# Redesigning a minibinder for MntR, step by step

The target is the transcriptional regulator MntR from unclassified Elusimicrobiota, possibly a single domain of it.

Target sequence: MEELSQSLEDYLEAVYTLSRADGRARASRVSALLGVSKPSVNSAMKTLSARGFVSQERYGSITLTPSGEKAGAEVASRHSLLKDFFVAILGLPEADAEKNACRAEHALSRAAVARLGGLSLFLKAPARRGTLAAARRAVTGRAQA

Starting binder sequence: NKIKTLDDAKKRADEIAEEAKKTGDVEKAEEKMAEAYEEFLEEYRKRNPGSGNEEEEDELAFDLQNYIPVLMDRLKAALQ

Predicted structure:
Amino acid sequence: MEELSQSLEDYLEAVYTLSRADGRARASRVSALLGVSKPSVNSAMKTLSARGFVSQERYGSITLTPSGEKAGAEVASRHSLLKDFFVAILGLPEADAEKNACRAEHALSRAAVARLGGLSLFLKAPARRGTLAAARRAVTGRAQA
Amino acid sequence: NKIKTLDDAKKRADEIAEEAKKTGDVEKAEEKMAEAYEEFLEEYRKRNPGSGNEEEEDELAFDLQNYIPVLMDRLKAALQ
């Protein structure tokens, strides 16, 4: 059983992303980023706080605990790794890759995501430009004549 | 110029991202970060030959595999 629900992981990821970008996360920014109501954000933050992942601070700021930072980084990396794989290796449009990353990031094991990341970095090295190009052509079915 | 530690690899990735903010060349940055990842693993394996280090190597590789895509996403957002 997962320790956090998929929706709670999305909230934790949002807090992590905003903390890294802006130095802090605010409930209004989480609400805007996820497209959910502020009451929903506040409810999720109470749950994450009770689980030891966040602390609510003065003036609506939300901070990550050490455990929250670790969990948030792991969730955020799964999304980014999958999006990168879909775009760089499979050649999906950015918007499609984003949708698929959101759907897949909670379903795949840590090992599977790690190996997809390793494959992506292997193929992206300059020495494999020809190999990556051939793989892209093979999976997109692009042909002339 | 050699990447000896995980911190070295992350610093190199940060430097690549900063340069790419100035040039706008995201594709080159991706290639350079992939090359830095490969260099780190090669140097780690040279310094840690033999069996018994496979779990440590996997964790170090995983750390860098997670770091680079997040850094690239931030770079792309900054250039939009």

All structures here come from modelling, and every binding effect is predicted from them rather than measured.

## Step 1: Ala34 to Asp, Gln65 to Arg

The starting design is the first baseline. Its Ala34, on helix 2, rests against target Leu121, Lys124 and Ala125, while its Gln65, on helix 3, covers target Gly117, Gly118 and Leu121. Is a colleague right to expect weaker binding with Asp34 and Arg65?

Prediction: Yes, far weaker, so the baseline stays. No reliable pose emerges. Both replacements bring charge near target Leu121, which may be costly to bury.

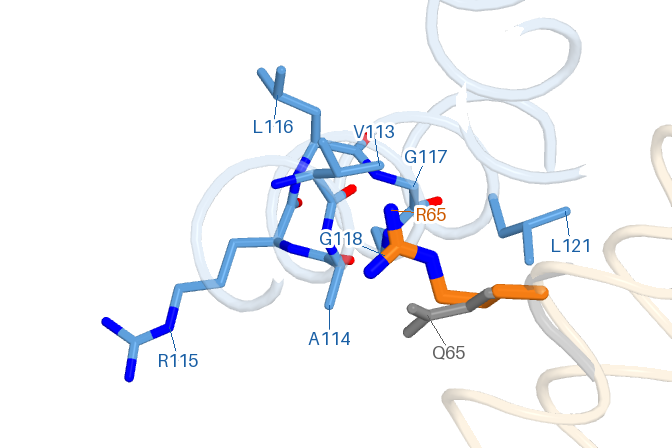
Gln65 to Arg, overlaid on the baseline pose near target Gly117, Gly118 and Leu121, with the old side chain gray, the new one orange and target residues blue. Each close-up shows one of several predicted models, with close polar atoms joined by dashes; the text goes by what most predictions agree on, which may be fewer bonds.

## Step 2: Ala34 to Trp, Ile68 to Asp

Binder Ala34 shares target Leu121 with Ile68 of the binder's helix 3. True or false: Trp34 and Asp68 would boost predicted affinity?

Prediction: False; affinity falls sharply, and both are dropped. The binder cannot be placed with confidence. Tryptophan may be too large for alanine's space, and aspartate is a poor partner for leucine.

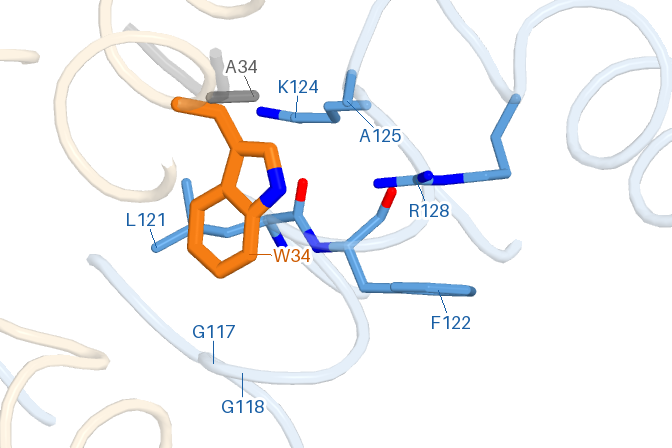
Ala34 to Trp, overlaid on the baseline pose beside target Leu121, Lys124 and Ala125.

## Step 3: Phe62 to Arg

On binder helix 3, Phe62 leans on target Arg110 and Ala114. Arginine here: keep or toss?

Prediction: Keep; computed binding improves, and this becomes the baseline. Arg62 touches only target Ala114, and binder Gln65 loses target Leu121. These contacts do not explain the gain.

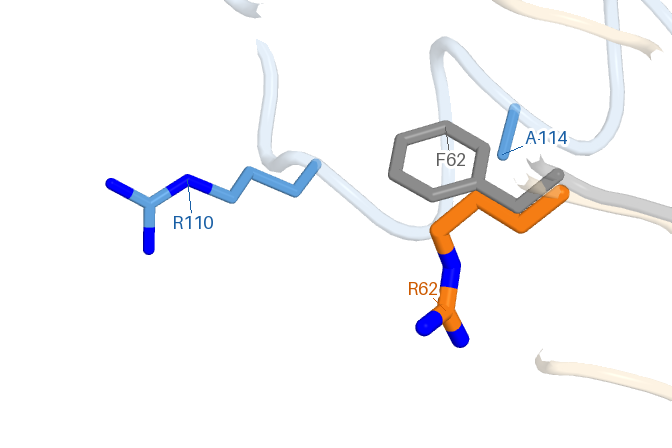
Phe62 to Arg, with target Arg110 and Ala114.

## Step 4: Glu35 to Ser, Tyr37 to Phe

On binder helix 2, Glu35 meets target Pro126 and Tyr37 meets target Leu121. A colleague predicts poorer binding with Ser35 and Phe37. Do you agree?

Prediction: Binding is indeed much poorer, and neither is kept. No dependable pose shows whether the shorter side chain or the missing hydroxyl matters more.

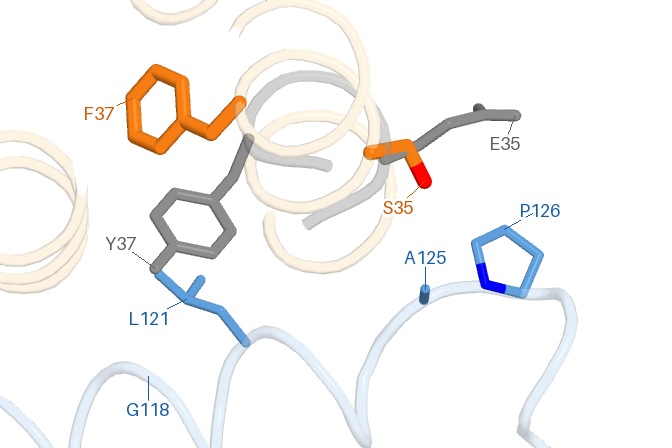
Tyr37 to Phe and Glu35 to Ser, overlaid on the baseline pose near target Leu121 and Pro126.

## Step 5: Ala34 to Leu, Gln65 to Asn

Binder Ala34 still nestles among target Leu121, Lys124 and Ala125, and binder Gln65 lies over target Gly117 and Gly118. True or false: Leu34 with Asn65 would raise modelled affinity?

Prediction: False; it drops steeply, and the baseline holds. The pose is uncertain. Leucine is nonpolar like alanine, so its size may be the trouble, though Asn65 could also contribute.

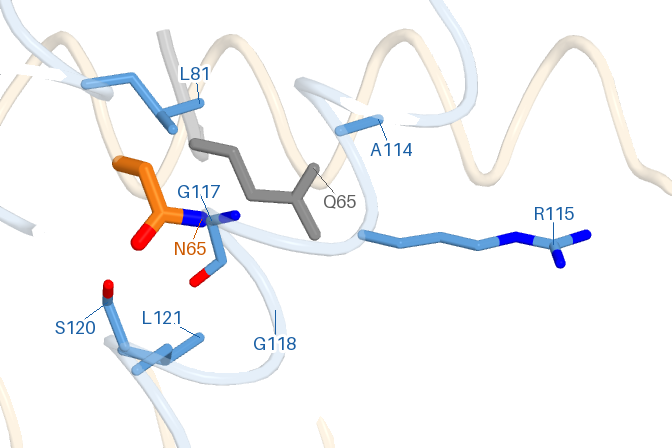
Gln65 to Asn, near target Ala114, Gly117 and Gly118.

## Step 6: Glu31 to Met, Glu35 to Arg, Ile68 to Trp, Arg74 to Phe

Binder Glu31 and Glu35 touch target Pro126, and Glu31 forms a salt bridge with target Arg129. On binder helix 3, Ile68 contacts target Leu121, and Arg74 sits near the like charge of target Arg20. Keep or toss these replacements?

Prediction: Toss; binding worsens greatly, with no credible pose. Any relief from removing Arg74's charge may be outweighed by the lost salt bridge or the added bulk.

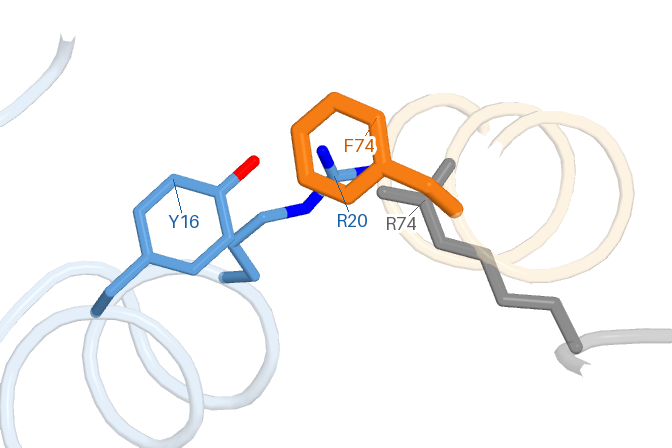
Arg74 to Phe, overlaid on the baseline pose near target Tyr16 and Arg20.

## Step 7: Glu31 to Asp, Gln65 to Phe

Binder Glu31 reaches target Pro126 and Arg129, while binder Gln65 faces target Gly117 and Gly118. Would you side with a colleague who expects Asp31 and Phe65 to weaken binding?

Prediction: Binding is much weaker, so the pair is discarded. The contacts are uncertain, but aspartate may fall short of target Arg129, and a rigid ring may crowd the glycines.

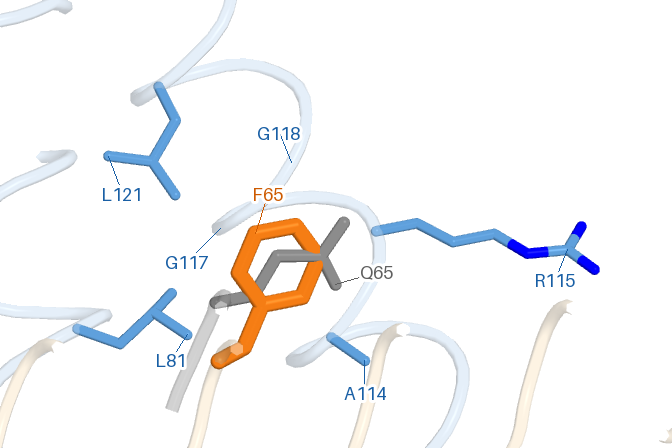
Gln65 to Phe, facing target Gly117, Gly118 and Leu121.

## Step 8: Arg62 to Phe, Gln65 to Asn, Asn66 to Ser, Pro69 to Ile

Along binder helix 3, Arg62 touches target Ala114, Gln65 covers the target's glycine pair, Asn66 hydrogen-bonds to target Ser77, and Pro69 meets target Ser80 and Leu81. True or false: this set would increase predicted affinity?

Prediction: True; affinity goes up, and all four enter the baseline.

The restored Phe62 sits differently than at the start, among target Glu74, Ser77, Arg78, Leu81, Val113 and Ala114. Binder Asn65 hydrogen-bonds to the backbone of target Gly117 and touches target Leu81 and Leu121. Binder Ser66 only grazes the target, and Ile69 keeps proline's partners. Elsewhere, binder Tyr37 gains target Gly118, while binder Ile68 loses target Leu121. Shorter neighbors may let the ring settle deeper, but no single replacement can take the credit.

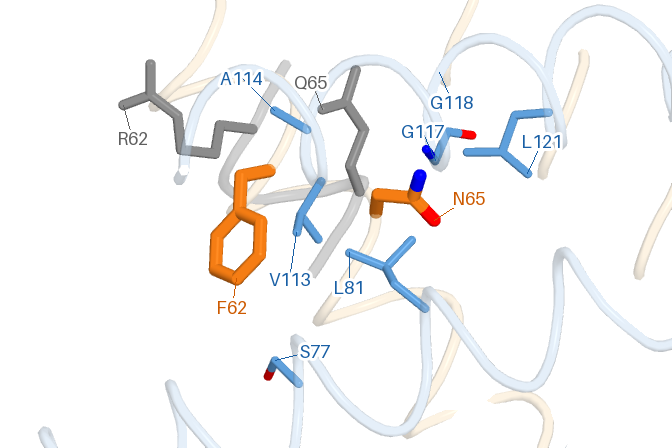
Gln65 to Asn and Arg62 to Phe, with target Leu81, Val113, Ala114 and Gly117.

## Step 9: Glu31 to Gln, Tyr37 to Val

Binder Glu31 pairs with target Arg129, and binder Tyr37 now spans target Gly118 and Leu121. Gln31 with Val37: keep or toss?

Prediction: Toss; modelled binding is far worse, and the pose is unreliable. Glutamine lacks the charge for a salt bridge and valine lacks the ring's reach, so either could be responsible.

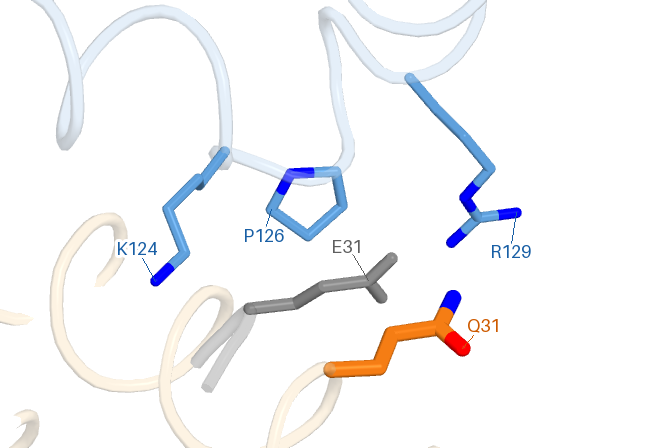
Glu31 to Gln, near target Lys124, Pro126 and Arg129.

## Step 10: Glu31 to Tyr, Ala34 to Tyr, Glu54 to Trp, Asn65 to Thr

Binder Glu31 and Ala34 hold the target stretch from Leu121 to Arg129. On binder helix 3, Glu54 brushes target Arg115 and Asn65 bonds to target Gly117. Is a colleague's forecast of poorer binding borne out?

Prediction: Yes, by a wide margin, and the baseline stands. Binder Tyr31 keeps target Pro126 without the salt bridge, Tyr34 trades target Lys124 for Phe122, Trp54 still hardly reaches the target, and Thr65 lacks the backbone hydrogen bond. The added rings apparently cannot make up for the lost polar contacts.

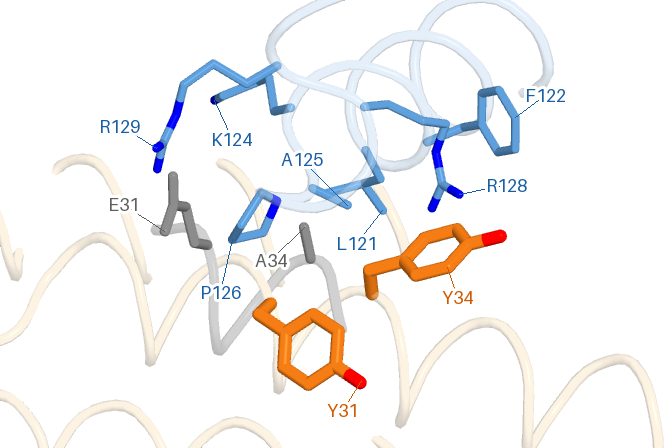
Ala34 to Tyr and Glu31 to Tyr, with target Leu121, Phe122, Pro126 and Arg129.

## Step 11: Tyr37 to Gly, Asp58 to Ala

Binder Tyr37 covers target Gly118 and Leu121. Asp58, on binder helix 3, touches target Ala111 and Ala114 and pairs with target Arg115. True or false: trimming both would strengthen computed binding?

Prediction: False; binding weakens, and neither is retained. Gly37 has no lasting contact, and Ala58 merely skims target Ala114 and Arg115. The lost packing and salt bridge probably both count.

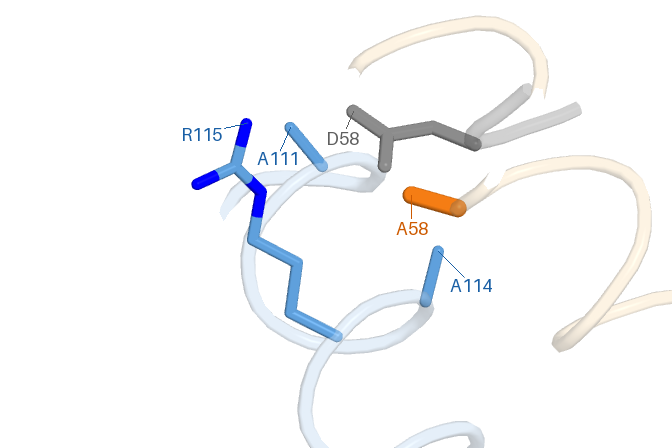
Asp58 to Ala, beside target Ala111, Ala114 and Arg115.

## Step 12: Phe62 to Asn

Binder Phe62 fills the site around target Leu81, Val113 and Ala114. Asparagine instead: keep or toss?

Prediction: Toss; binding deteriorates sharply. Asn62 retains only target Ala114. This lone replacement suggests that the ring matters in its present setting, where a small polar group cannot cover the same nonpolar surface.

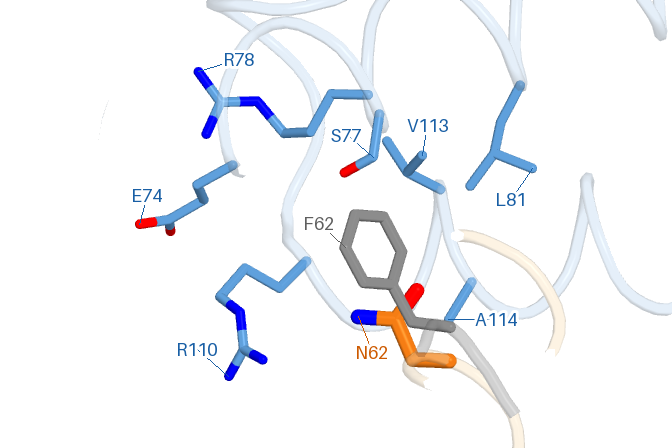
Phe62 to Asn, among target Arg78, Leu81, Val113 and Ala114.

## Step 13: Ala61 to Phe, Asp63 to Gln

Ala61 and Asp63 flank Phe62 on binder helix 3, and neither makes lasting contact with the target. A colleague expects Phe61 and Gln63 to reduce affinity. What is your opinion?

Prediction: The variant binds more strongly and becomes the baseline. Neither new residue steadily touches the target, so the effect may be indirect. Binder Asn65 moves its backbone hydrogen bond from target Gly117 to Ala114, and binder Ile68 and Val70 regain target Leu121 and Ser77, respectively. Other contacts are lost, leaving the cause unclear.

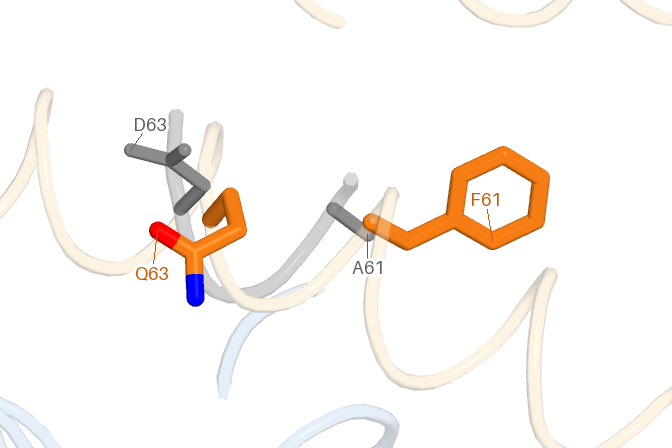
Ala61 to Phe and Asp63 to Gln, with no target residue near enough to draw.

## Step 14: Asp8 to Glu, Ala34 to Asp, Asp58 to Glu, Asp73 to Phe

Binder Asp8 (helix 1) and Asp73 (helix 3) have no stable target partners. Binder Ala34 adjoins target Leu121, Lys124 and Ala125, and binder Asp58 pairs with target Arg115. True or false: these replacements would lift expected affinity?

Prediction: False; affinity plunges, and the set is rejected. No trustworthy pose is found. As in step 1, burying Asp34 is a plausible but unproven cause.

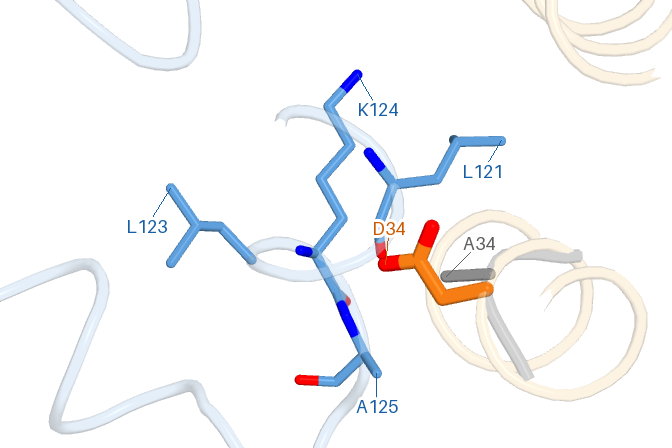
Ala34 to Asp, overlaid on the baseline pose beside target Leu121, Lys124 and Ala125.

## Step 15: Glu38 to Thr

Glu38, on binder helix 2, forms a salt bridge with target Arg128. Threonine in its place: keep or toss?

Prediction: Toss; binding worsens. Thr38 hydrogen-bonds to the same arginine, but a neutral hydroxyl probably attracts it less than a carboxylate does.

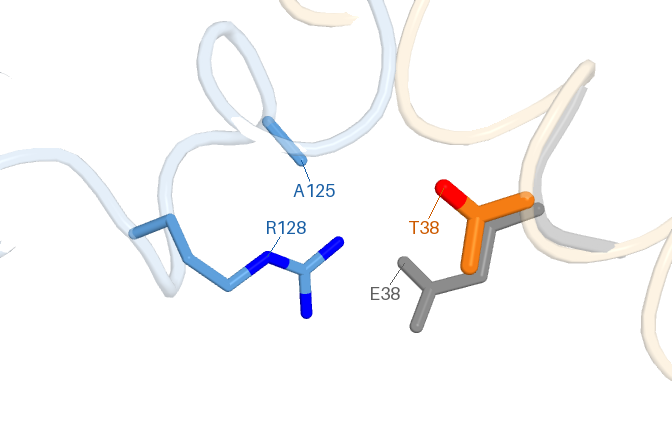
Glu38 to Thr, with target Ala125 and Arg128.

## Step 16: Glu31 to Arg, Glu35 to Val, Asp58 to Trp, Phe62 to Gln

Binder Glu31 and Asp58 pair with target Arg129 and Arg115, respectively. Binder Glu35 touches target Pro126, and Phe62 lies against target Leu81 and Val113, among others. Is a colleague justified in predicting weaker binding?

Prediction: Yes, far weaker; the baseline is unchanged. Binder Val35 keeps its partner, Trp58 rests on target Ala114 and Arg115, and Gln62 hydrogen-bonds to target Glu74. However, salt bridges vanish at binder positions 31, 54, 58 and 59, along with much of Phe62's packing, which likely outweighs those contacts.

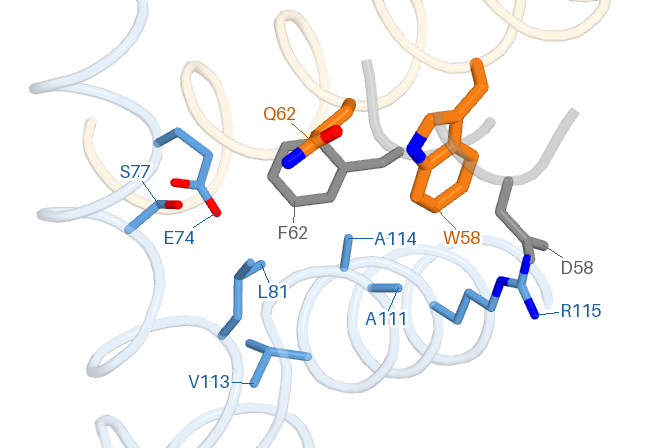
Phe62 to Gln and Asp58 to Trp, near target Glu74, Ala114 and Arg115.

## Step 17: Phe62 to Tyr

Binder Phe62 contacts target Glu74, Arg78, Leu81, Val113 and Ala114. True or false: adding a hydroxyl would improve predicted affinity?

Prediction: False; affinity goes down, so phenylalanine stays. Tyr62 keeps those partners and hydrogen-bonds to target Glu74 and Ser77, while binder Asn65 loses target Leu121. The new bonds may not repay the cost of stripping water from the hydroxyl and shifting nearby packing.

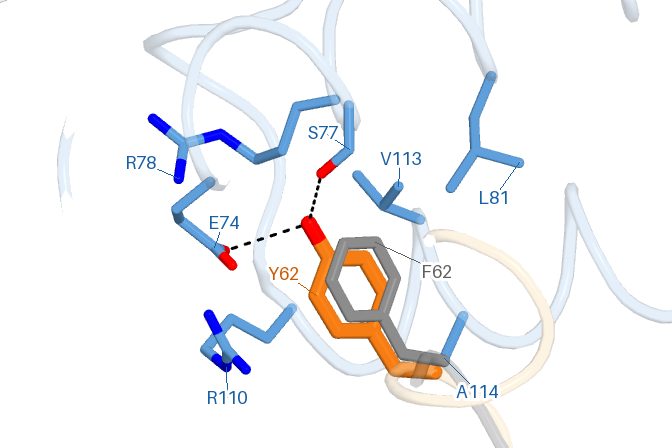
Phe62 to Tyr, among target Glu74, Ser77, Leu81 and Val113.

## Step 18: Glu54 to Phe, Glu59 to Asp, Phe62 to Tyr, Ile69 to Ser

On binder helix 3, Glu54 pairs with target Arg115 and Glu59 with target Arg110. Binder Phe62 and Ile69 share target Leu81, and Ile69 also meets target Asp84. Keep or toss this combination?

Prediction: Toss; computed binding is much worse. Binder Asp59 preserves its salt bridge, but Phe54 scarcely reaches target Arg115. Binder Tyr62 and Ser69 hydrogen-bond to target Glu74 and Ser80, respectively. Tyrosine was unfavorable alone, and the lost charge pair and smaller residue 69 may add to the penalty.

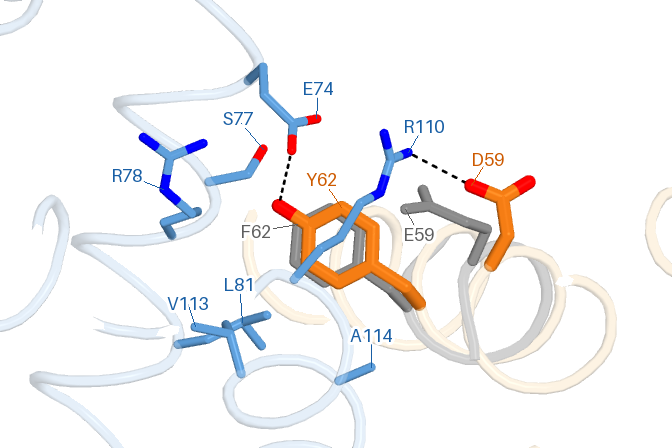
Phe62 to Tyr and Glu59 to Asp, with target Glu74, Leu81 and Arg110.

## The resulting design

The overall best is the design from step 13, predicted to bind far better than the start, with a confidently modelled interface. It carries Ala61 to Phe, Asp63 to Gln, Gln65 to Asn, Asn66 to Ser and Pro69 to Ile.

Final binder sequence: NKIKTLDDAKKRADEIAEEAKKTGDVEKAEEKMAEAYEEFLEEYRKRNPGSGNEEEEDELFFQLNSYIIVLMDRLKAALQ

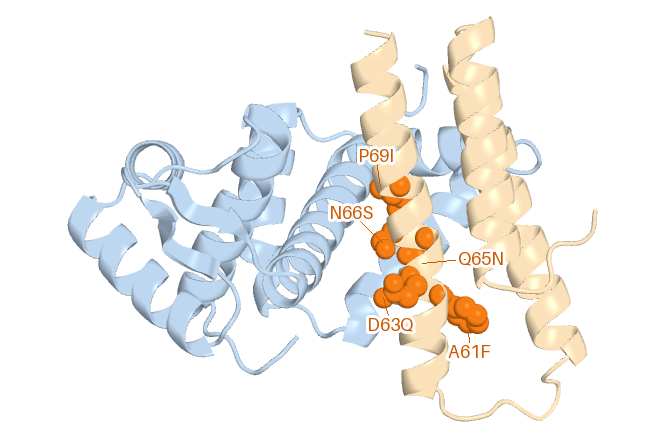
The whole final complex, with the target pale blue, the binder pale orange and side chains that differ from the start as orange spheres.

## What MntR wants from a binder

The predictions favor close packing from binder helices 2 and 3, bordered by acidic side chains. On helix 2, they favor small Ala34 and aromatic Tyr37 against target Leu121. Every variant altering either fared worse, although neither was changed alone.

On helix 3, they favor Phe62 against target Leu81, Val113 and Ala114, together with compact Asn65 and Ser66 and nonpolar Ile68 and Ile69. Context matters: arginine is preferred at position 62 in the starting design, but once the neighbors change, phenylalanine outperforms both asparagine and tyrosine. Binder Phe61 and Gln63 help as a pair, for unclear reasons.

Around this core, the predictions favor keeping binder Glu31, Glu38, Glu54, Asp58 and Glu59 opposite the target's arginines, though only Glu38 was tested alone. They argue against bulk or charge at binder positions 34 and 65, and against trading salt bridges or snug packing for extra hydrogen bonds.